Researcher: The target is a winged helix-turn-helix domain-containing protein from Blautia: MDKTLLKEQEPMRIGELYIQSEQHKVLKRDQEVRLTNIEFRILYVLALHQGSILSKEQIYNFVWNGEYLRDDSNITSHIRRLRKKIEDDPSRPEYIQTVRGVGYRMNMVKKE
The starting antibody Fv, numbered sequentially along each chain, is: VH: QVQLQQSGAELVRPGTSVKISCKASGYNVTNRFIGWVKQRPGHGLEWIGDIHLKEGLTNYNEKFKGKATLTADTSSSTAYMQLSSLTSEDSAVYFCATGNPPHEYWGQGTTLTVSS VL: DIQMTQSSSSFSVSLGDRTTITCKASEDILKFLAWFQQKPGNAPRLLISGASTLQTGVPSRFSGSGSGKDYTLSITSLQTEDVATYYCQQYLRPPYTFGGGTKLEIK

Folding the sequences together gives this model.
Amino acid sequence: MDKTLLKEQEPMRIGELYIQSEQHKVLKRDQEVRLTNIEFRILYVLALHQGSILSKEQIYNFVWNGEYLRDDSNITSHIRRLRKKIEDDPSRPEYIQTVRGVGYRMNMVKKE
Amino acid sequence: QVQLQQSGAELVRPGTSVKISCKASGYNVTNRFIGWVKQRPGHGLEWIGDIHLKEGLTNYNEKFKGKATLTADTSSSTAYMQLSSLTSEDSAVYFCATGNPPHEYWGQGTTLTVSS
Amino acid sequence: DIQMTQSSSSFSVSLGDRTTITCKASEDILKFLAWFQQKPGNAPRLLISGASTLQTGVPSRFSGSGSGKDYTLSITSLQTEDVATYYCQQYLRPPYTFGGGTKLEIK
Repeated sequence: MDKTLLKEQEPMRIGELYIQSEQHKVLKRDQEVRLTNIEFRILYVLALHQGSILSKEQIYNFVWNGEYLRDDSNITSHIRRLRKKIEDDPSRPEYIQTVRGVGYRMNMVKKE
Repeated sequence: QVQLQQSGAELVRPGTSVKISCKASGYNVTNRFIGWVKQRPGHGLEWIGDIHLKEGLTNYNEKFKGKATLTADTSSSTAYMQLSSLTSEDSAVYFCATGNPPHEYWGQGTTLTVSS
Repeated sequence: DIQMTQSSSSFSVSLGDRTTITCKASEDILKFLAWFQQKPGNAPRLLISGASTLQTGVPSRFSGSGSGKDYTLSITSLQTEDVATYYCQQYLRPPYTFGGGTKLEIK
């Protein structure tokens, strides 16, 4: 096994979500939420920037590592699918908020 | 194809405030974040925050909350940074740049000198 | 905050030489690293994004590489116009921190 695979990465906790970046694994209330690779990367960049507003271009650059090839419509579709998987009510999202005309933000969700 | 033009050098007294401007021109500039970066001699570069020119929405480095206030005037495509309660530690060159990292376009810089 | 360290603050180099500048992050930054060139009296200029993507108009003698925590900027066949200070910046997450800079000088 590669020595780099022995490194521990601390999971990110946001509200009821646990995000384990090395395993591409997300738990909500201790149950695994299965995400596509793109959905996970979107969730991860938003989580890394919690409380900050990210443009669609910034999210796109993170997900595709600076190879921005297409219009922003792909991000919107992936956000919609991601919300269906992690939000209790996708029409009233607690985690991923739309910032109209700009992009998206991971809300400051209080841990209880 | 984006140009950022900053206001001129400032010499100010401690305890005062100053407002630095950054006028953007070029393609679709109002639908962009404009970021601000501090450079002190011998201290490198520090990201301060950014502001969306059209919507006025801001992101701040926590270190600069309370020191820097970012505003925008969409009609003139101009971003502003106000620095308050100035001390000698605020003496620096301040740059505006296109706000989404990586910062592709930069203003020419504004030198701020805080002197008794 | 992610700390960015450039271990050398300055180099003296000869024209035509190959040189490398290193940048180390305190945690894995997943190649979200930019390199900037700054000449005295000027703003920084973006050279490299995504650790290795050369920006339009940047001479091909510049290249970037690295992953994880460890990144390098290489300049082959150094020219007089390459005399500058070079900064790395991580943009994985805010605050978007810069390295301390590496100044190249001519012998």
Where does it sit?

Modeller: Heavy-chain F33, H52, E55 and L57 gather around the target's strand residues I53 and V102. The light-chain loops cover the target's helical L48, H49 and F62. All structures and outcomes here are computed, not measured.

Researcher: Which way does affinity move with heavy-chain E55→W and light-chain D28→T?

Modeller: Sharply downward, by prediction. E55 lies against target V102, and D28 grazes target Q9. The mutant has no reliable placement. Tryptophan may crowd V102, but neither mutation is isolated.

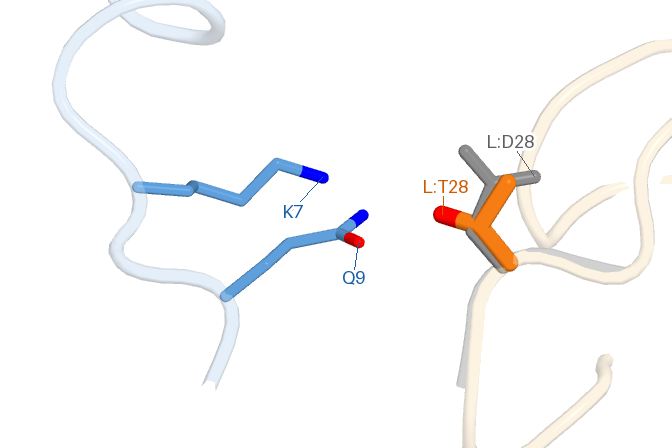
Light-chain D28→T near target K7 and Q9, overlaid on the earlier pose, with the old side chain gray, the new orange and target residues blue. In every panel, a dashed line is a polar contact in that particular model; the discussion ignores those that don't recur across predictions.

Researcher: Do heavy-chain E55→D and light-chain L30→V weaken or strengthen binding?

Modeller: They are predicted to weaken it greatly, leaving no dependable pose. Both shorten side chains that touch the target, E55 at V102 and L30 at Y44, so lost reach may matter at either.

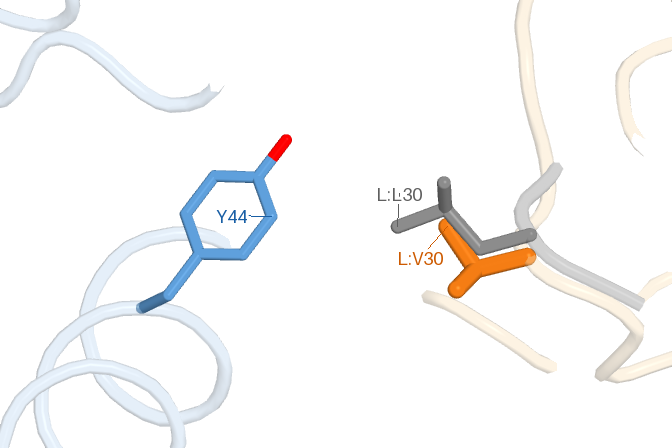
Light-chain L30→V near target Y44, overlaid on the earlier pose.

Researcher: Would light-chain D28→S with F32→Y bind better or worse than the running best?

Modeller: Better, in the prediction, so both carry forward. Y32 keeps phenylalanine's packing on target F62, hydrogen-bonds to that residue's backbone and meets target N65. Its added hydroxyl plausibly suits this partly polar patch. S28 gains a backbone hydrogen bond to target Q9, and light-chain K31 and Y91 now bond to N65, though heavy-chain N59 and light-chain L92 lose some packing. The mutations share the credit.

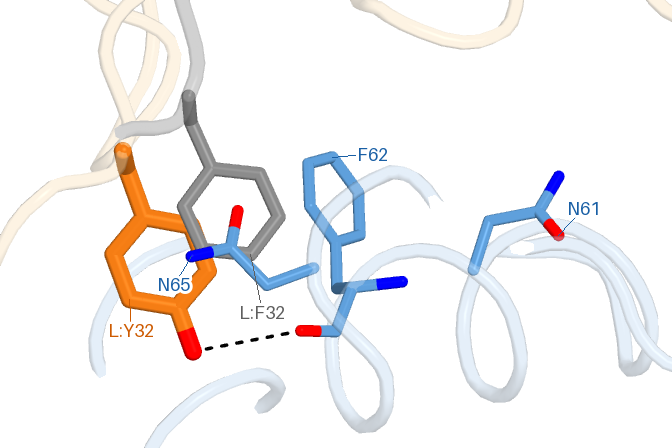
Light-chain F32→Y with target N61, F62 and N65.

Researcher: With heavy-chain N31→Q and light-chain L30→P, does it hold on as well as before?

Modeller: About as well, by prediction, so the running best stays. Q31 brushes target G101, where asparagine had no stable contact. P30 gives up target Y44 and only skims N65, suggesting the Y44 contact is dispensable.

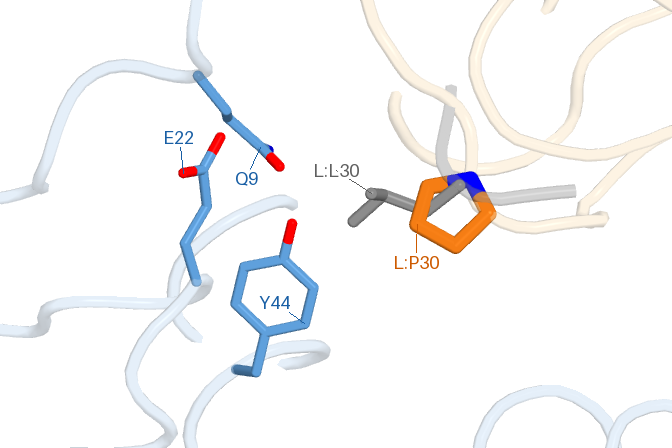
Light-chain L30→P with target Q9, E22 and Y44.

Researcher: How would you describe the impact of heavy-chain N59→I and light-chain R93→S?

Modeller: Strongly negative, the predictions say, with no settled pose. N59 rests on target S52 and hydrogen-bonds to the backbone of target I53, which isoleucine's side chain cannot do. Serine probably lacks R93's reach to target L48.

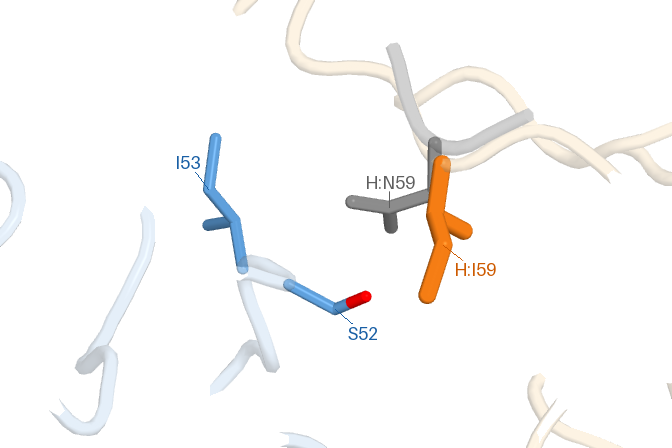
Heavy-chain N59→I near target S52 and I53, overlaid on the earlier pose.

Researcher: Do heavy-chain N28→D and R32→M strengthen its hold?

Modeller: No, predicted binding weakens. Position 28 makes no lasting contact either way. R32 forms a salt bridge with target E57 that neutral methionine loses, the likelier cause. The light-chain K31 and Y91 bonds to target N65 also disappear.

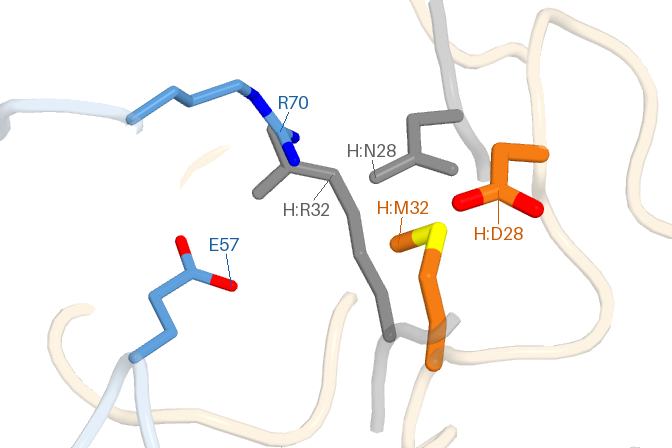
Heavy-chain R32→M and N28→D with target E57 and R70.

Researcher: Where does affinity go with light-chain L30→E and K31→G?

Modeller: Predicted affinity falls steeply, and the placement becomes uncertain. Glutamate puts a charge where leucine meets target Y44. Glycine might loosen the loop that holds K31's backbone bond to target N65.

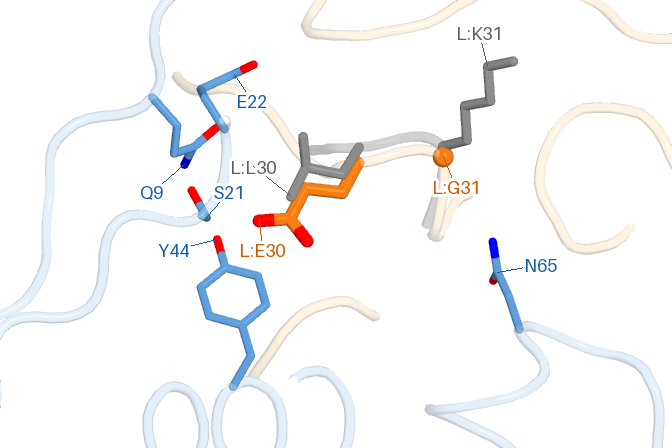
Light-chain L30→E and K31→G near target Q9, E22, Y44 and N65, overlaid on the earlier pose.

Researcher: Is binding weaker or stronger with light-chain Y91→S and P94→L?

Modeller: Much weaker, as modelled, without a trustworthy pose. Y91 lies on target F62 and hydrogen-bonds to N65, and serine is probably too short for either. Replacing P94, beside target H49, may also relax CDR-L3.

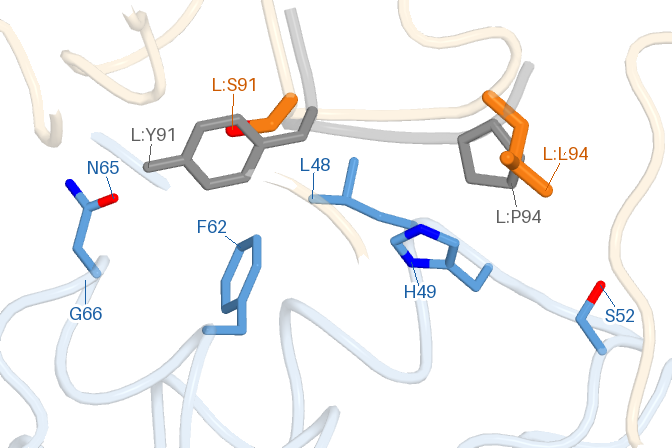
Light-chain P94→L and Y91→S with target L48, H49, F62 and N65.

Researcher: Would light-chain S28→D with P94→L do better or worse than the running best?

Modeller: Far worse, by prediction. D28 loses serine's backbone bond to target Q9. L94 still meets target H49, and light-chain T53 gains contact with target G66. These contacts hardly explain so large a drop.

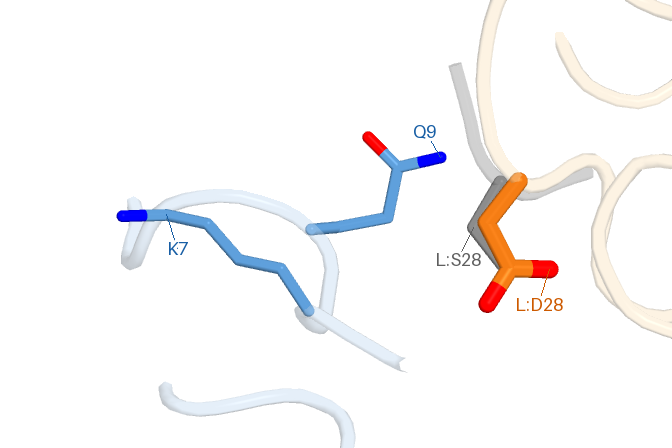
Light-chain S28→D with target K7 and Q9.

Researcher: Does it still hold on as well with heavy-chain N100→G and light-chain L30→P?

Modeller: Yes, and far better in the prediction, making this the running best. N100 rests against target Q58, whereas G100 hydrogen-bonds to it through the backbone. Shedding the side chain may let CDR-H3 settle closer. P30 trades target Y44 for Q9, and light-chain Y91 adds packing on target N65. Proline's earlier pairing was neutral, which points toward glycine, though the two may cooperate.

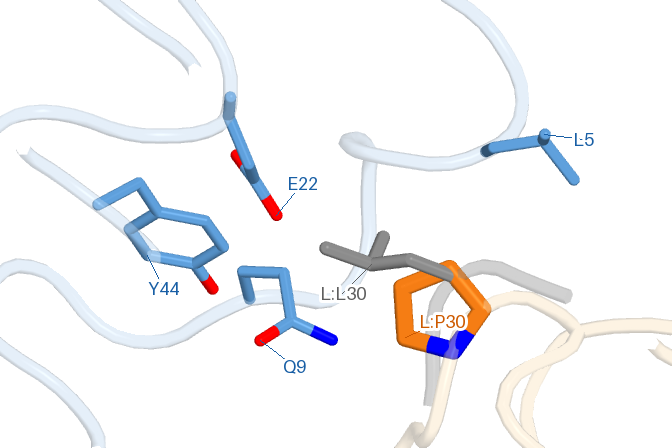
Light-chain L30→P with target L5, Q9, E22 and Y44.

Researcher: What is the impact of heavy-chain N59→D and G100→Y?

Modeller: Very negative, by prediction, and no convincing pose emerges. Aspartate lacks the amide donor that N59 likely offers the backbone of target I53. Tyrosine may not fit where glycine approaches target Q58.

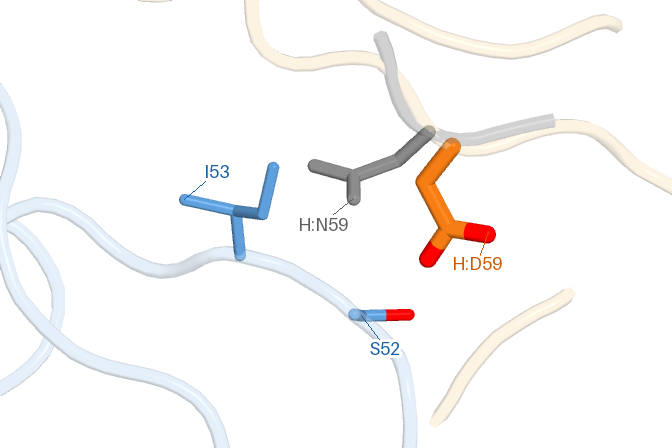
Heavy-chain N59→D near target S52 and I53, overlaid on the earlier pose.

Researcher: On this running best, do light-chain S28→D and P94→L strengthen the hold?

Modeller: No, predicted binding is much weaker. D28 keeps the backbone bond to target Q9, but loses packing on target E8 and sits near target E22, a like charge. L94 retains target H49, while light-chain Y96 stops packing there. Heavy-chain G100 switches its bond from target Q58 to N61, suggesting a wider disturbance.

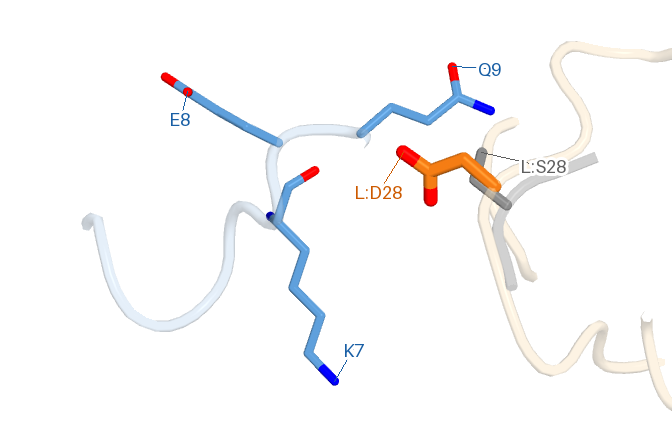
Light-chain S28→D with target K7, E8 and Q9.

Researcher: Which direction does affinity take with light-chain T53→S and Y91→V?

Modeller: Downward, as computed. Position 53 only grazes target G66 either way. Valine loses tyrosine's contacts with target N65 and scarcely reaches F62, the likelier cause. Heavy-chain P101 also leaves F62, although light-chain L92 picks it up.

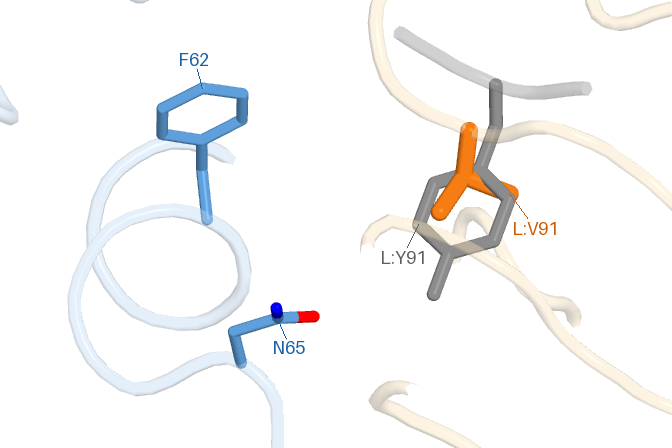
Light-chain Y91→V with target F62 and N65.

Researcher: Do heavy-chain H52→N and light-chain Y91→T weaken or strengthen binding?

Modeller: They weaken it greatly in the prediction. N52 loses histidine's contact with target V102, and T91 holds neither target F62 nor N65. The pose shifts, taking heavy-chain F33 off target I53 and V102. Both rings may help seat the antibody.

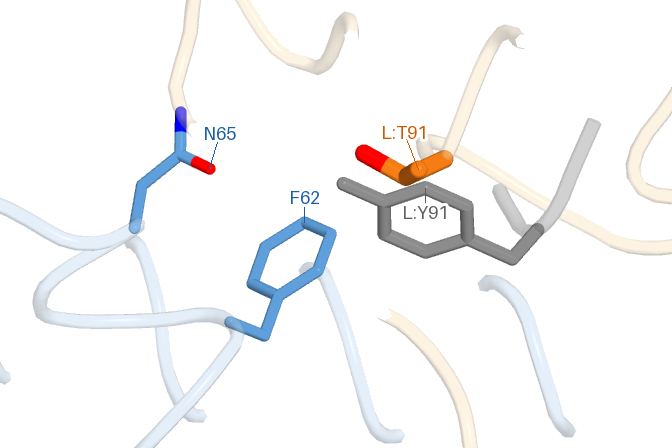
Light-chain Y91→T with target F62 and N65.

Researcher: Would light-chain Y32→R with Y91→R bind better or worse?

Modeller: Far worse, by prediction, with no credible placement. Both tyrosines lie against target F62 and N65. Two flexible, charged arginines probably cover that phenyl ring poorly and may repel each other.

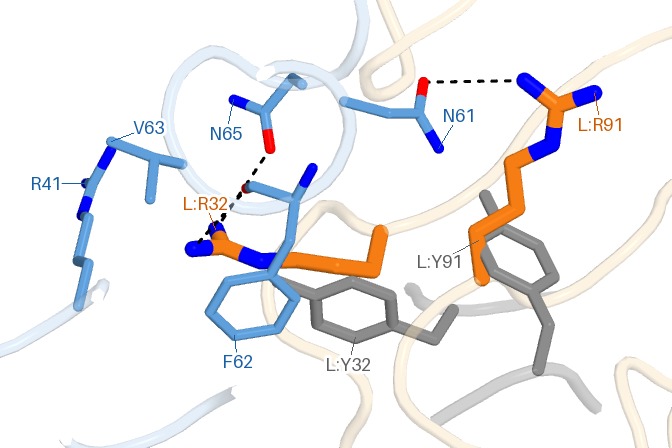
Light-chain Y32→R and Y91→R with target R41, N61, F62, V63 and N65.

Researcher: Which design is best overall?

Modeller: The one with heavy-chain N100→G and light-chain D28→S, L30→P and F32→Y. It has a confidently modelled interface and is predicted to bind far better than the start: VH: QVQLQQSGAELVRPGTSVKISCKASGYNVTNRFIGWVKQRPGHGLEWIGDIHLKEGLTNYNEKFKGKATLTADTSSSTAYMQLSSLTSEDSAVYFCATGGPPHEYWGQGTTLTVSS VL: DIQMTQSSSSFSVSLGDRTTITCKASESIPKYLAWFQQKPGNAPRLLISGASTLQTGVPSRFSGSGSGKDYTLSITSLQTEDVATYYCQQYLRPPYTFGGGTKLEIK

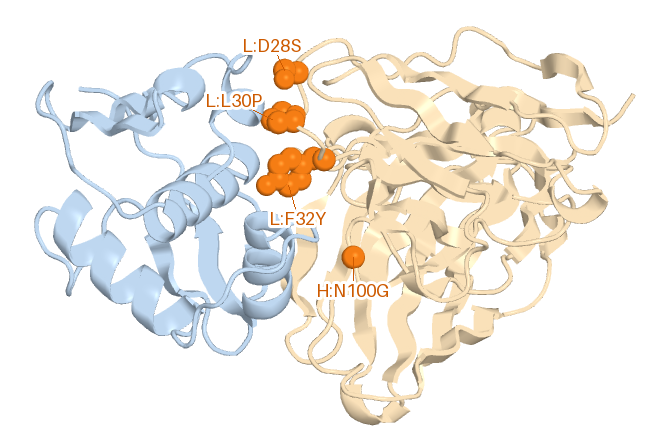
The final complex, with the target pale blue, the binder pale orange and side chains differing from the start as orange spheres.

Researcher: What does this target want from a binder?

Modeller: The predictions favor tyrosines at light-chain 32 and 91, combining ring packing and hydrogen bonds around target F62 and N65. They favor light-chain S28 and P30 by target Q9, with L92, R93, P94 and Y96 covering target L48 and H49.

On the heavy-chain side, they favor tiny G100 at target Q58, positive R32 opposite target E57, and the N59 amide at the backbone of target I53. F33, H52, E55 and L57 supply packing over target I53 and V102.

They disfavor small or charged residues at light-chain 91, acids at light-chain 28 or 30, leucine at light-chain 94, bulk at heavy-chain 100, and replacing heavy-chain E55 or N59. Because the mutations come in pairs, each single-position preference remains an inference.